The target is holo-[acyl-carrier-protein] synthase from Marispirochaeta, an enzyme that attaches the phosphopantetheine arm to acyl carrier protein. The site runs from a strand through a short helix and a loop into a second strand, and the binder is a nanobody.

Target sequence: MDKSMPICRNLPELPLNTFLTERRMSALGNDIVSIPRIASLLTRGGDRFMRRCFTPAEVSDCLGKANPPVHFAGRWAAKEAVFKALRLKWDRPFSWKEIEIVSGPDHAPLVRLSPAILKRYPPDQVPEILLSISHCSEYAYAVALALTGQKSEVKR

Starting nanobody: QVQLQESGGGLVQPGGSLRLSCTASESILNLKVIGWYRQISGKERELVARIYIKFLTEDYSDSVKGRFTITRDNTKNTVYLQMNSLKRGDTAVYYCNAHLRRGGEGLEIWGQGTQVTVSS

In silico complex, binder last:
Amino acid sequence: MDKSMPICRNLPELPLNTFLTERRMSALGNDIVSIPRIASLLTRGGDRFMRRCFTPAEVSDCLGKANPPVHFAGRWAAKEAVFKALRLKWDRPFSWKEIEIVSGPDHAPLVRLSPAILKRYPPDQVPEILLSISHCSEYAYAVALALTGQKSEVKR
Amino acid sequence: QVQLQESGGGLVQPGGSLRLSCTASESILNLKVIGWYRQISGKERELVARIYIKFLTEDYSDSVKGRFTITRDNTKNTVYLQMNSLKRGDTAVYYCNAHLRRGGEGLEIWGQGTQVTVSS
């Protein structure tokens, strides 16, 4: 109940009825992350935390920002949100680097998923991910929407 | 309506290289997945390599990892399969395959195939 205190919400821009009429139903995932807690992790176990949970590209991008803990927190929230939206399970060895958050052309967050995650889907049911990340002074928040269509037979 | 045209097959010696091309009749940015399958004589088609367009991710079968590379040129609506260190077991008909991103339905498209023969 009290975990979700975002100052800024960035929800998918598509109209809700358009989204539903596409019949590509899936799930939402979200996560909220304490920025001070991430700052503490970076200080106490920084190199290990960064290497275990983030790709080199993610680390380089976050460290190049004016306030790195904000950006690490945002990416961590995004990874968790995507994990939940895809309904992933802890049923195999999993690295958080398998969900990589990439800066898009307009600095919008994009998601790169490992082949191991993607192989779980038949090719015609590969999901699309919409992702939004926001923060305030104390928290970073992410929401992810996984769009997966029902399998359809190809008409001949 | 989308069509795939392969090219680049041929005869090559073991250890040699070939590059296959697959050109789509429309933008590959509108696809979910595009890649290559092969059919070795007497066997079913098997995955070789594919690109998940929206996730910037390539996937390879274990038998070709490290030898084959799939790439794309979005401006030419073309994907390439660079095949290096070819072995006699790579002899097959290679097919381009794509899955369209259509509202509510998946659409699978196959090319006509191109023969690759690895022979000494």

Numbering is sequential along each chain, with no antibody scheme applied. All structures and binding effects here are computed, not measured. Every substitution is in the nanobody, and each round is compared with the current lead, initially the starting sequence.

Round 1 changes three CDR2 residues: tyrosine 52 to serine, phenylalanine 55 to tryptophan and aspartate 59 to glycine. Tyr52 rests on target Leu118 and Val126, while Phe55 nestles among those two, Leu113, Pro127 and Ile129. Asp59 lies against target Pro115 and forms a salt bridge with Lys119. The combination is predicted to be severely damaging. No reliable pose emerges, and with three contacts disturbed at once, none can be singled out.

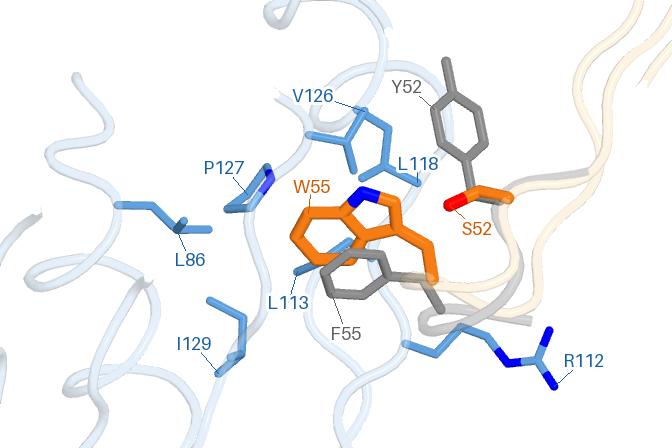
Phenylalanine 55 to tryptophan and tyrosine 52 to serine, overlaid on the earlier pose near target Leu113, Leu118 and Val126, with old side chains gray, new ones orange and target residues blue. Throughout, dashed lines are the polar contacts of just the one model drawn; a bond that most other predictions lack is treated as absent in the text.

Round 2 takes tyrosine 52 to tryptophan and, in CDR3, glycine 104 to leucine; the tyrosine covers target Leu118 and Val126, and the glycine only grazes target Gln150. The calculation strongly disfavors the pair and cannot place the nanobody with confidence. The larger ring may not fit, though leucine could also restrict the loop.

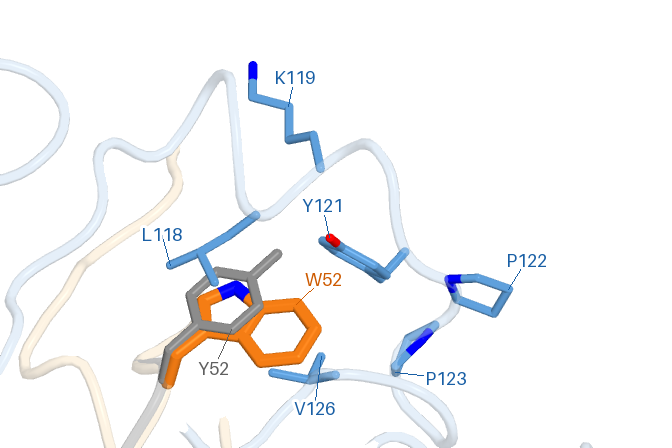
Tyrosine 52 to tryptophan, overlaid on the earlier pose near target Leu118, Pro123 and Val126.

Round 3 substitutes leucine 56 to phenylalanine and aspartate 59 to serine. Leu56 makes a backbone hydrogen bond to target Arg112, and Asp59 pairs with target Lys119. This is expected to enhance affinity, and the variant becomes the current lead. Phe56 keeps the hydrogen bond and reaches target Leu110, while binder Arg50 settles against target Pro123. The added packing may outweigh the lost salt bridge and a new like-charge approach between binder Lys65 and target Lys119.

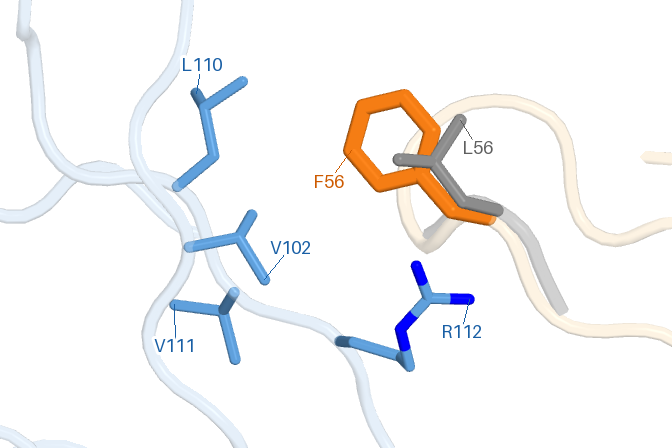
Leucine 56 to phenylalanine, with target Leu110, Val111 and Arg112.

Round 4 combines arginine 50 to valine, tyrosine 52 to glutamate and glutamate 58 to arginine. The old residues respectively meet target Pro123, cover Leu118 and Val126, and brush Pro115. Affinity is expected to fall sharply. There is no dependable pose, but a carboxylate is a plausible misfit against nonpolar side chains.

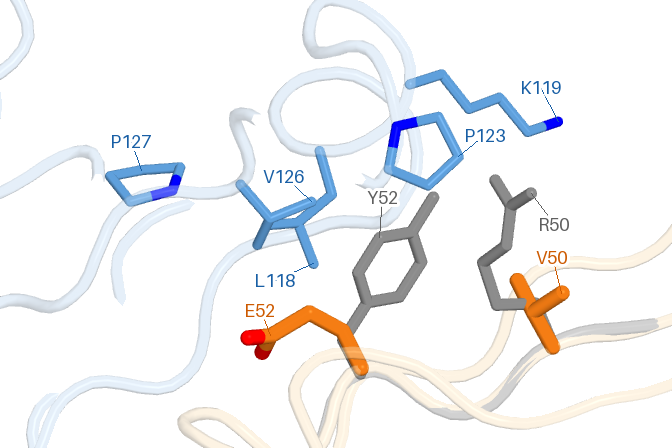
Tyrosine 52 to glutamate and arginine 50 to valine, overlaid on the earlier pose near target Leu118, Pro123 and Val126.

Round 5 brings histidine 99 to alanine and arginine 101 to asparagine in CDR3, where the histidine leans on target Pro123 and the arginine pairs with target Glu128. Both together are predicted to be tolerated, with no real change, so the lead stays. Alanine still reaches Pro123, and asparagine only skims Glu128, suggesting that this salt bridge is dispensable.

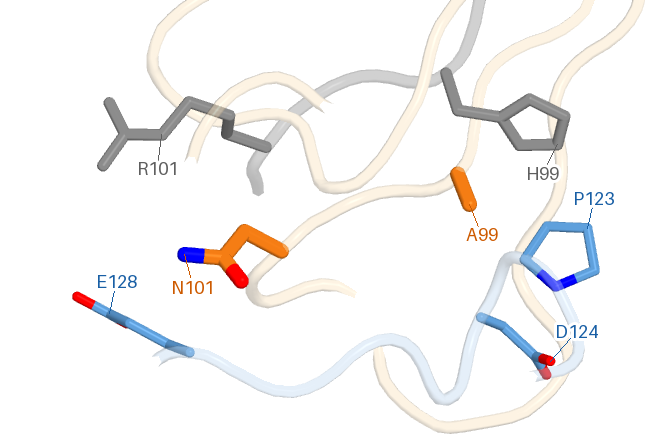
Histidine 99 to alanine and arginine 101 to asparagine, with target Pro123, Asp124 and Glu128.

Round 6 pairs phenylalanine 56 to methionine with histidine 99 to alanine, replacing side chains that touch target Leu110 and Pro123. The calculation is essentially indifferent, and the lead is unchanged. Met56 gives up Leu110 but lies along target Arg112 and keeps its hydrogen bond, which, being made by the backbone, needs no particular side chain.

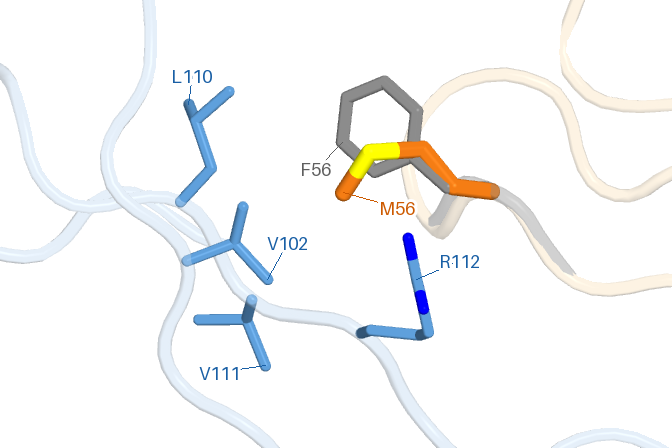
Phenylalanine 56 to methionine, with target Leu110 and Arg112.

Round 7 changes phenylalanine 55 to glutamine and glycine 104 to asparagine. The ring occupies the target's nonpolar patch, and the glycine lightly touches target Gln150 and Lys151. This is expected to reduce affinity. Gln55 retains target Leu118 and Val126 and hydrogen-bonds to the Pro127 backbone, but loses Leu113 and Ile129, probably a poor exchange.

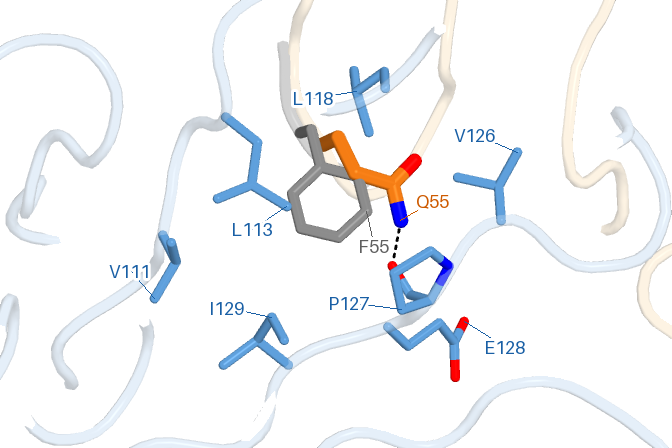
Phenylalanine 55 to glutamine, with target Leu113, Pro127 and Ile129.

Round 8 again takes phenylalanine 55 to glutamine at that patch, now with serine 59 to aspartate, where the serine sits loosely beside target Pro115 and Lys119. The variant is disfavored by the calculation. The salt bridge to Lys119 returns, but apparently cannot make up for the same lost packing.

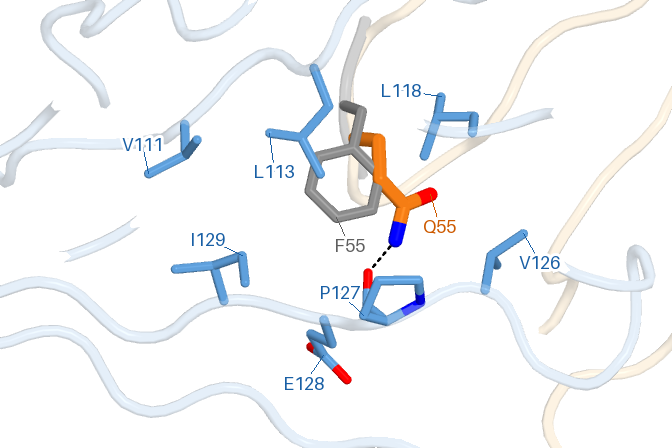
Phenylalanine 55 to glutamine, with target Leu118, Val126 and Ile129.

Round 9 tries tyrosine 52 to phenylalanine, over target Leu118 and Val126, and glycine 104 to aspartate, at the fringe of target Gln150 and Lys151. The pair is predicted to be very damaging, leaving no trustworthy pose. The contacts do not explain this: phenylalanine lacks only a hydroxyl, and the glycine scarcely engages the target.

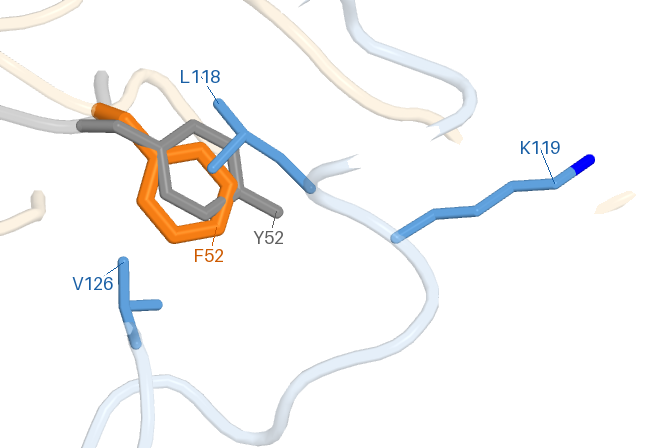
Tyrosine 52 to phenylalanine, with target Leu118, Lys119 and Val126.

Round 10 joins phenylalanine 55 to glutamine, in the nonpolar patch, with glutamate 58 to threonine, which replaces a glancing contact with target Pro115. A large reduction in affinity is expected. Gln55 again misses target Leu113 and Ile129, while Thr58 remains peripheral, so the size of the drop is not evident from the contacts.

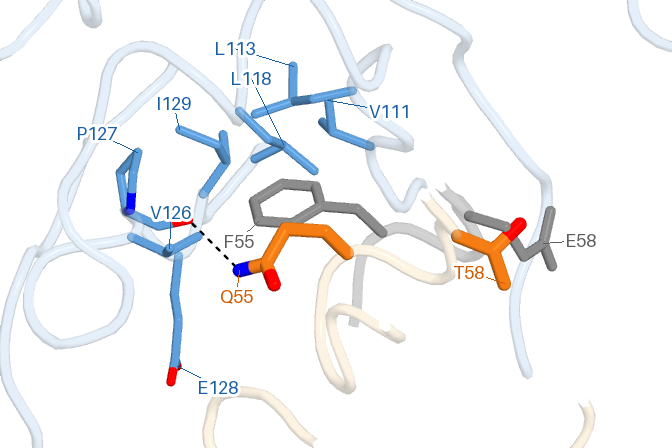
Phenylalanine 55 to glutamine, with target Leu113, Leu118 and Ile129.

Round 11 makes the substitutions histidine 99 to alanine and glutamate 108 to lysine. His99 contacts target Pro123, whereas Glu108 has no consistent partner. This is predicted to be advantageous and becomes the current lead. The pose shifts: Ala99 meets target Pro123 and Asp124, Lys108 just reaches Asp124, and binder Arg101 leaves target Glu128 for Asp124 and the Gly149 backbone. Since both earlier Ala99 variants were neutral, the charge reversal near acidic Asp124 is a likely contributor, though it is never tested alone.

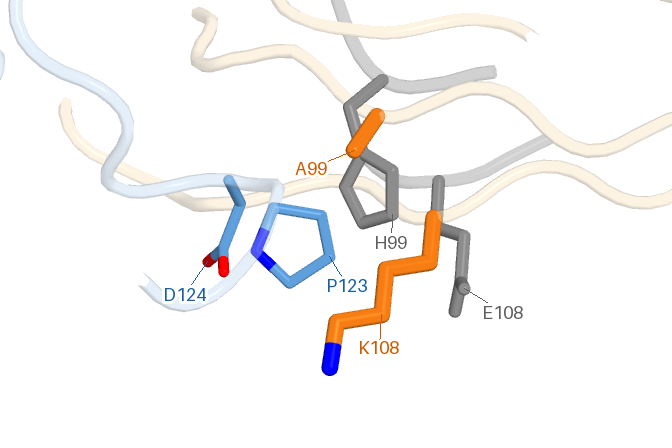
Histidine 99 to alanine and glutamate 108 to lysine, with target Pro123 and Asp124.

Round 12 introduces phenylalanine 56 to methionine, serine 59 to aspartate and arginine 101 to asparagine. Phe56 rests on target Leu110, Ser59 brushes Pro115, and Arg101 pairs with Asp124 and contacts Gly149 and Gln150. The calculation favors the trio, which takes over as the current lead. Met56 preserves the backbone bond to target Arg112, Asn101 makes little contact, and Asp59 regains target Pro115 and Lys119. The restored salt bridge may help, although round 3 improved while losing it, so its value seems to depend on context.

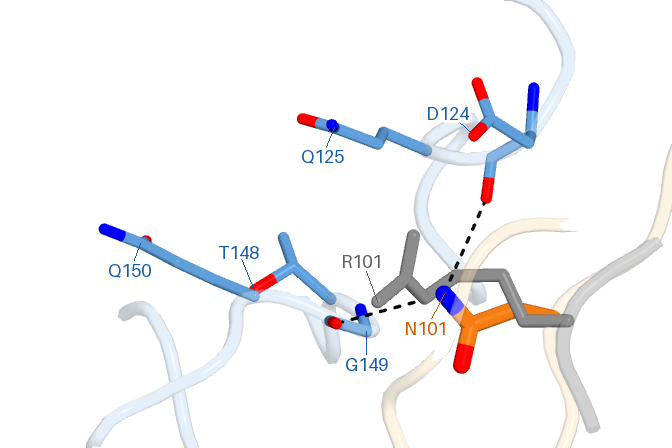
Arginine 101 to asparagine, with target Asp124, Gly149 and Gln150.

Round 13 changes leucine 100 to methionine and glycine 104 to aspartate, which lie at the margins of target Asp124 and Lys151 respectively. The variant is expected to reduce affinity, and the lead stands. Met100 stays marginal and Asp104 grazes target Ser152 and Glu153. Charge repulsion or lost loop flexibility could contribute, but contacts this faint settle nothing.

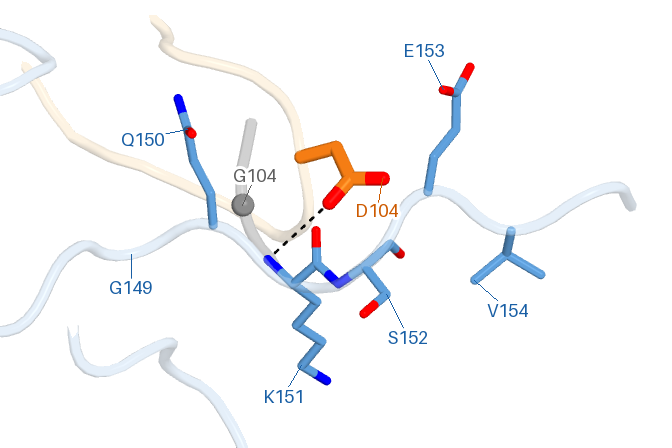
Glycine 104 to aspartate, with target Lys151, Ser152 and Glu153.

Round 14 substitutes tyrosine 52 to glutamate and phenylalanine 55 to tyrosine, the two rings that share target Leu118 and Val126. The result is strongly disfavored by the calculation. The nanobody is modelled elsewhere, with Glu52 pairing with target Arg37 and Tyr55 against target Val33, Ser34, Arg37 and Ile38. The added polarity probably makes the original patch a poor match.

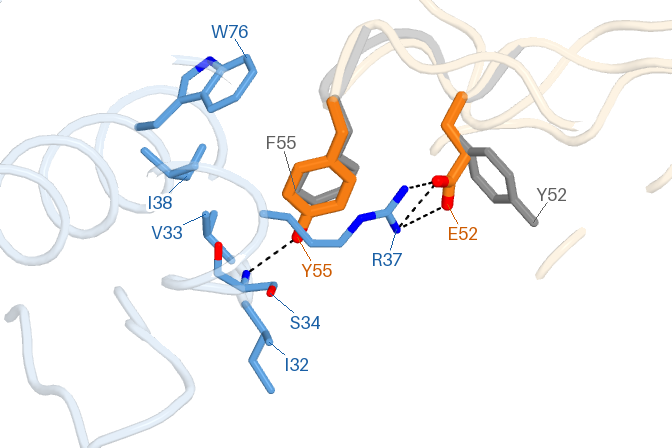
Phenylalanine 55 to tyrosine and tyrosine 52 to glutamate, with the old binder overlaid on the new pose near target Val33, Ser34, Arg37 and Ile38.

Round 15 combines phenylalanine 55 to glutamine, in the nonpolar patch, with alanine 99 to tyrosine, against target Pro123 and Asp124. This is predicted to be damaging. Tyr99 finds no new partners, and Gln55 once more loses target Leu113 and Ile129, the likelier cause.

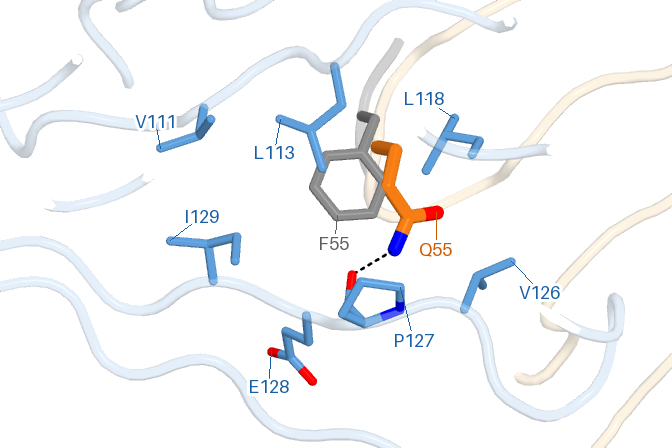
Phenylalanine 55 to glutamine, with target Leu113, Val126 and Ile129.

Round 16 takes phenylalanine 55 to serine and glycine 106 to alanine; the ring fills the patch, while the glycine hardly meets target Asp124. Affinity is expected to drop steeply, and no convincing pose is found. Serine is presumably too small and polar to cover this surface, though the alanine may share responsibility.

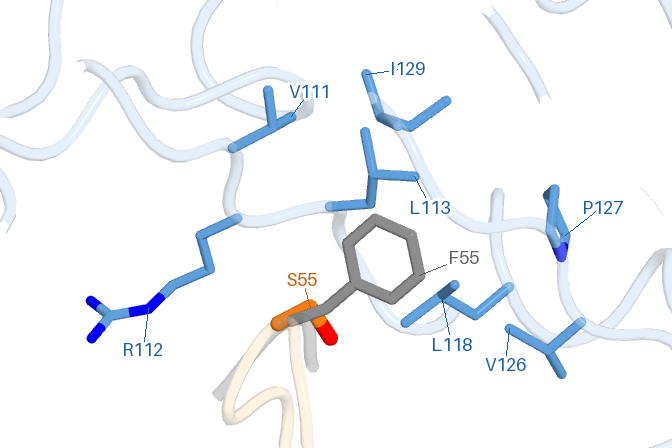
Phenylalanine 55 to serine, overlaid on the earlier pose near target Leu113, Leu118, Val126 and Ile129.

The best design is therefore that of round 12, predicted to bind far better than the start, with a confidently modelled interface. It carries leucine 56 to methionine, histidine 99 to alanine, arginine 101 to asparagine and glutamate 108 to lysine, with Asp59 restored.

Final nanobody: QVQLQESGGGLVQPGGSLRLSCTASESILNLKVIGWYRQISGKERELVARIYIKFMTEDYSDSVKGRFTITRDNTKNTVYLQMNSLKRGDTAVYYCNAALNRGGEGLKIWGQGTQVTVSS

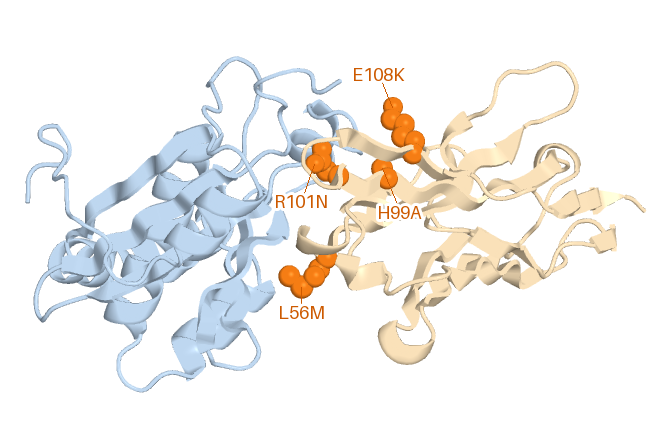
The whole final complex, target pale blue and binder pale orange, with side chains that differ from the start as orange spheres.

Above all, the predictions favor aromatic cover for the target's nonpolar patch: binder Phe55 among Leu113, Leu118, Val126, Pro127 and Ile129, with binder Tyr52 alongside. Every variant altering either ring fares worse, although each also carries another substitution. Around this core, binder residue 56, as methionine or phenylalanine, holds target Arg112 through its backbone. Binder Thr57 hydrogen-bonds to the target's Leu113 backbone, and binder Asp59 offers a useful but optional partner for target Lys119.

At the target's Pro123 to Val126 loop, binder Lys32 and Val33 supply contacts, a small alanine suffices at 99, and lysine appears preferable to glutamate at 108. Position 101 needs no salt bridge. The predictions argue against small or polar replacements at 55, against even conservative changes at 52 and, more tentatively, against replacing Gly104 or Gly106.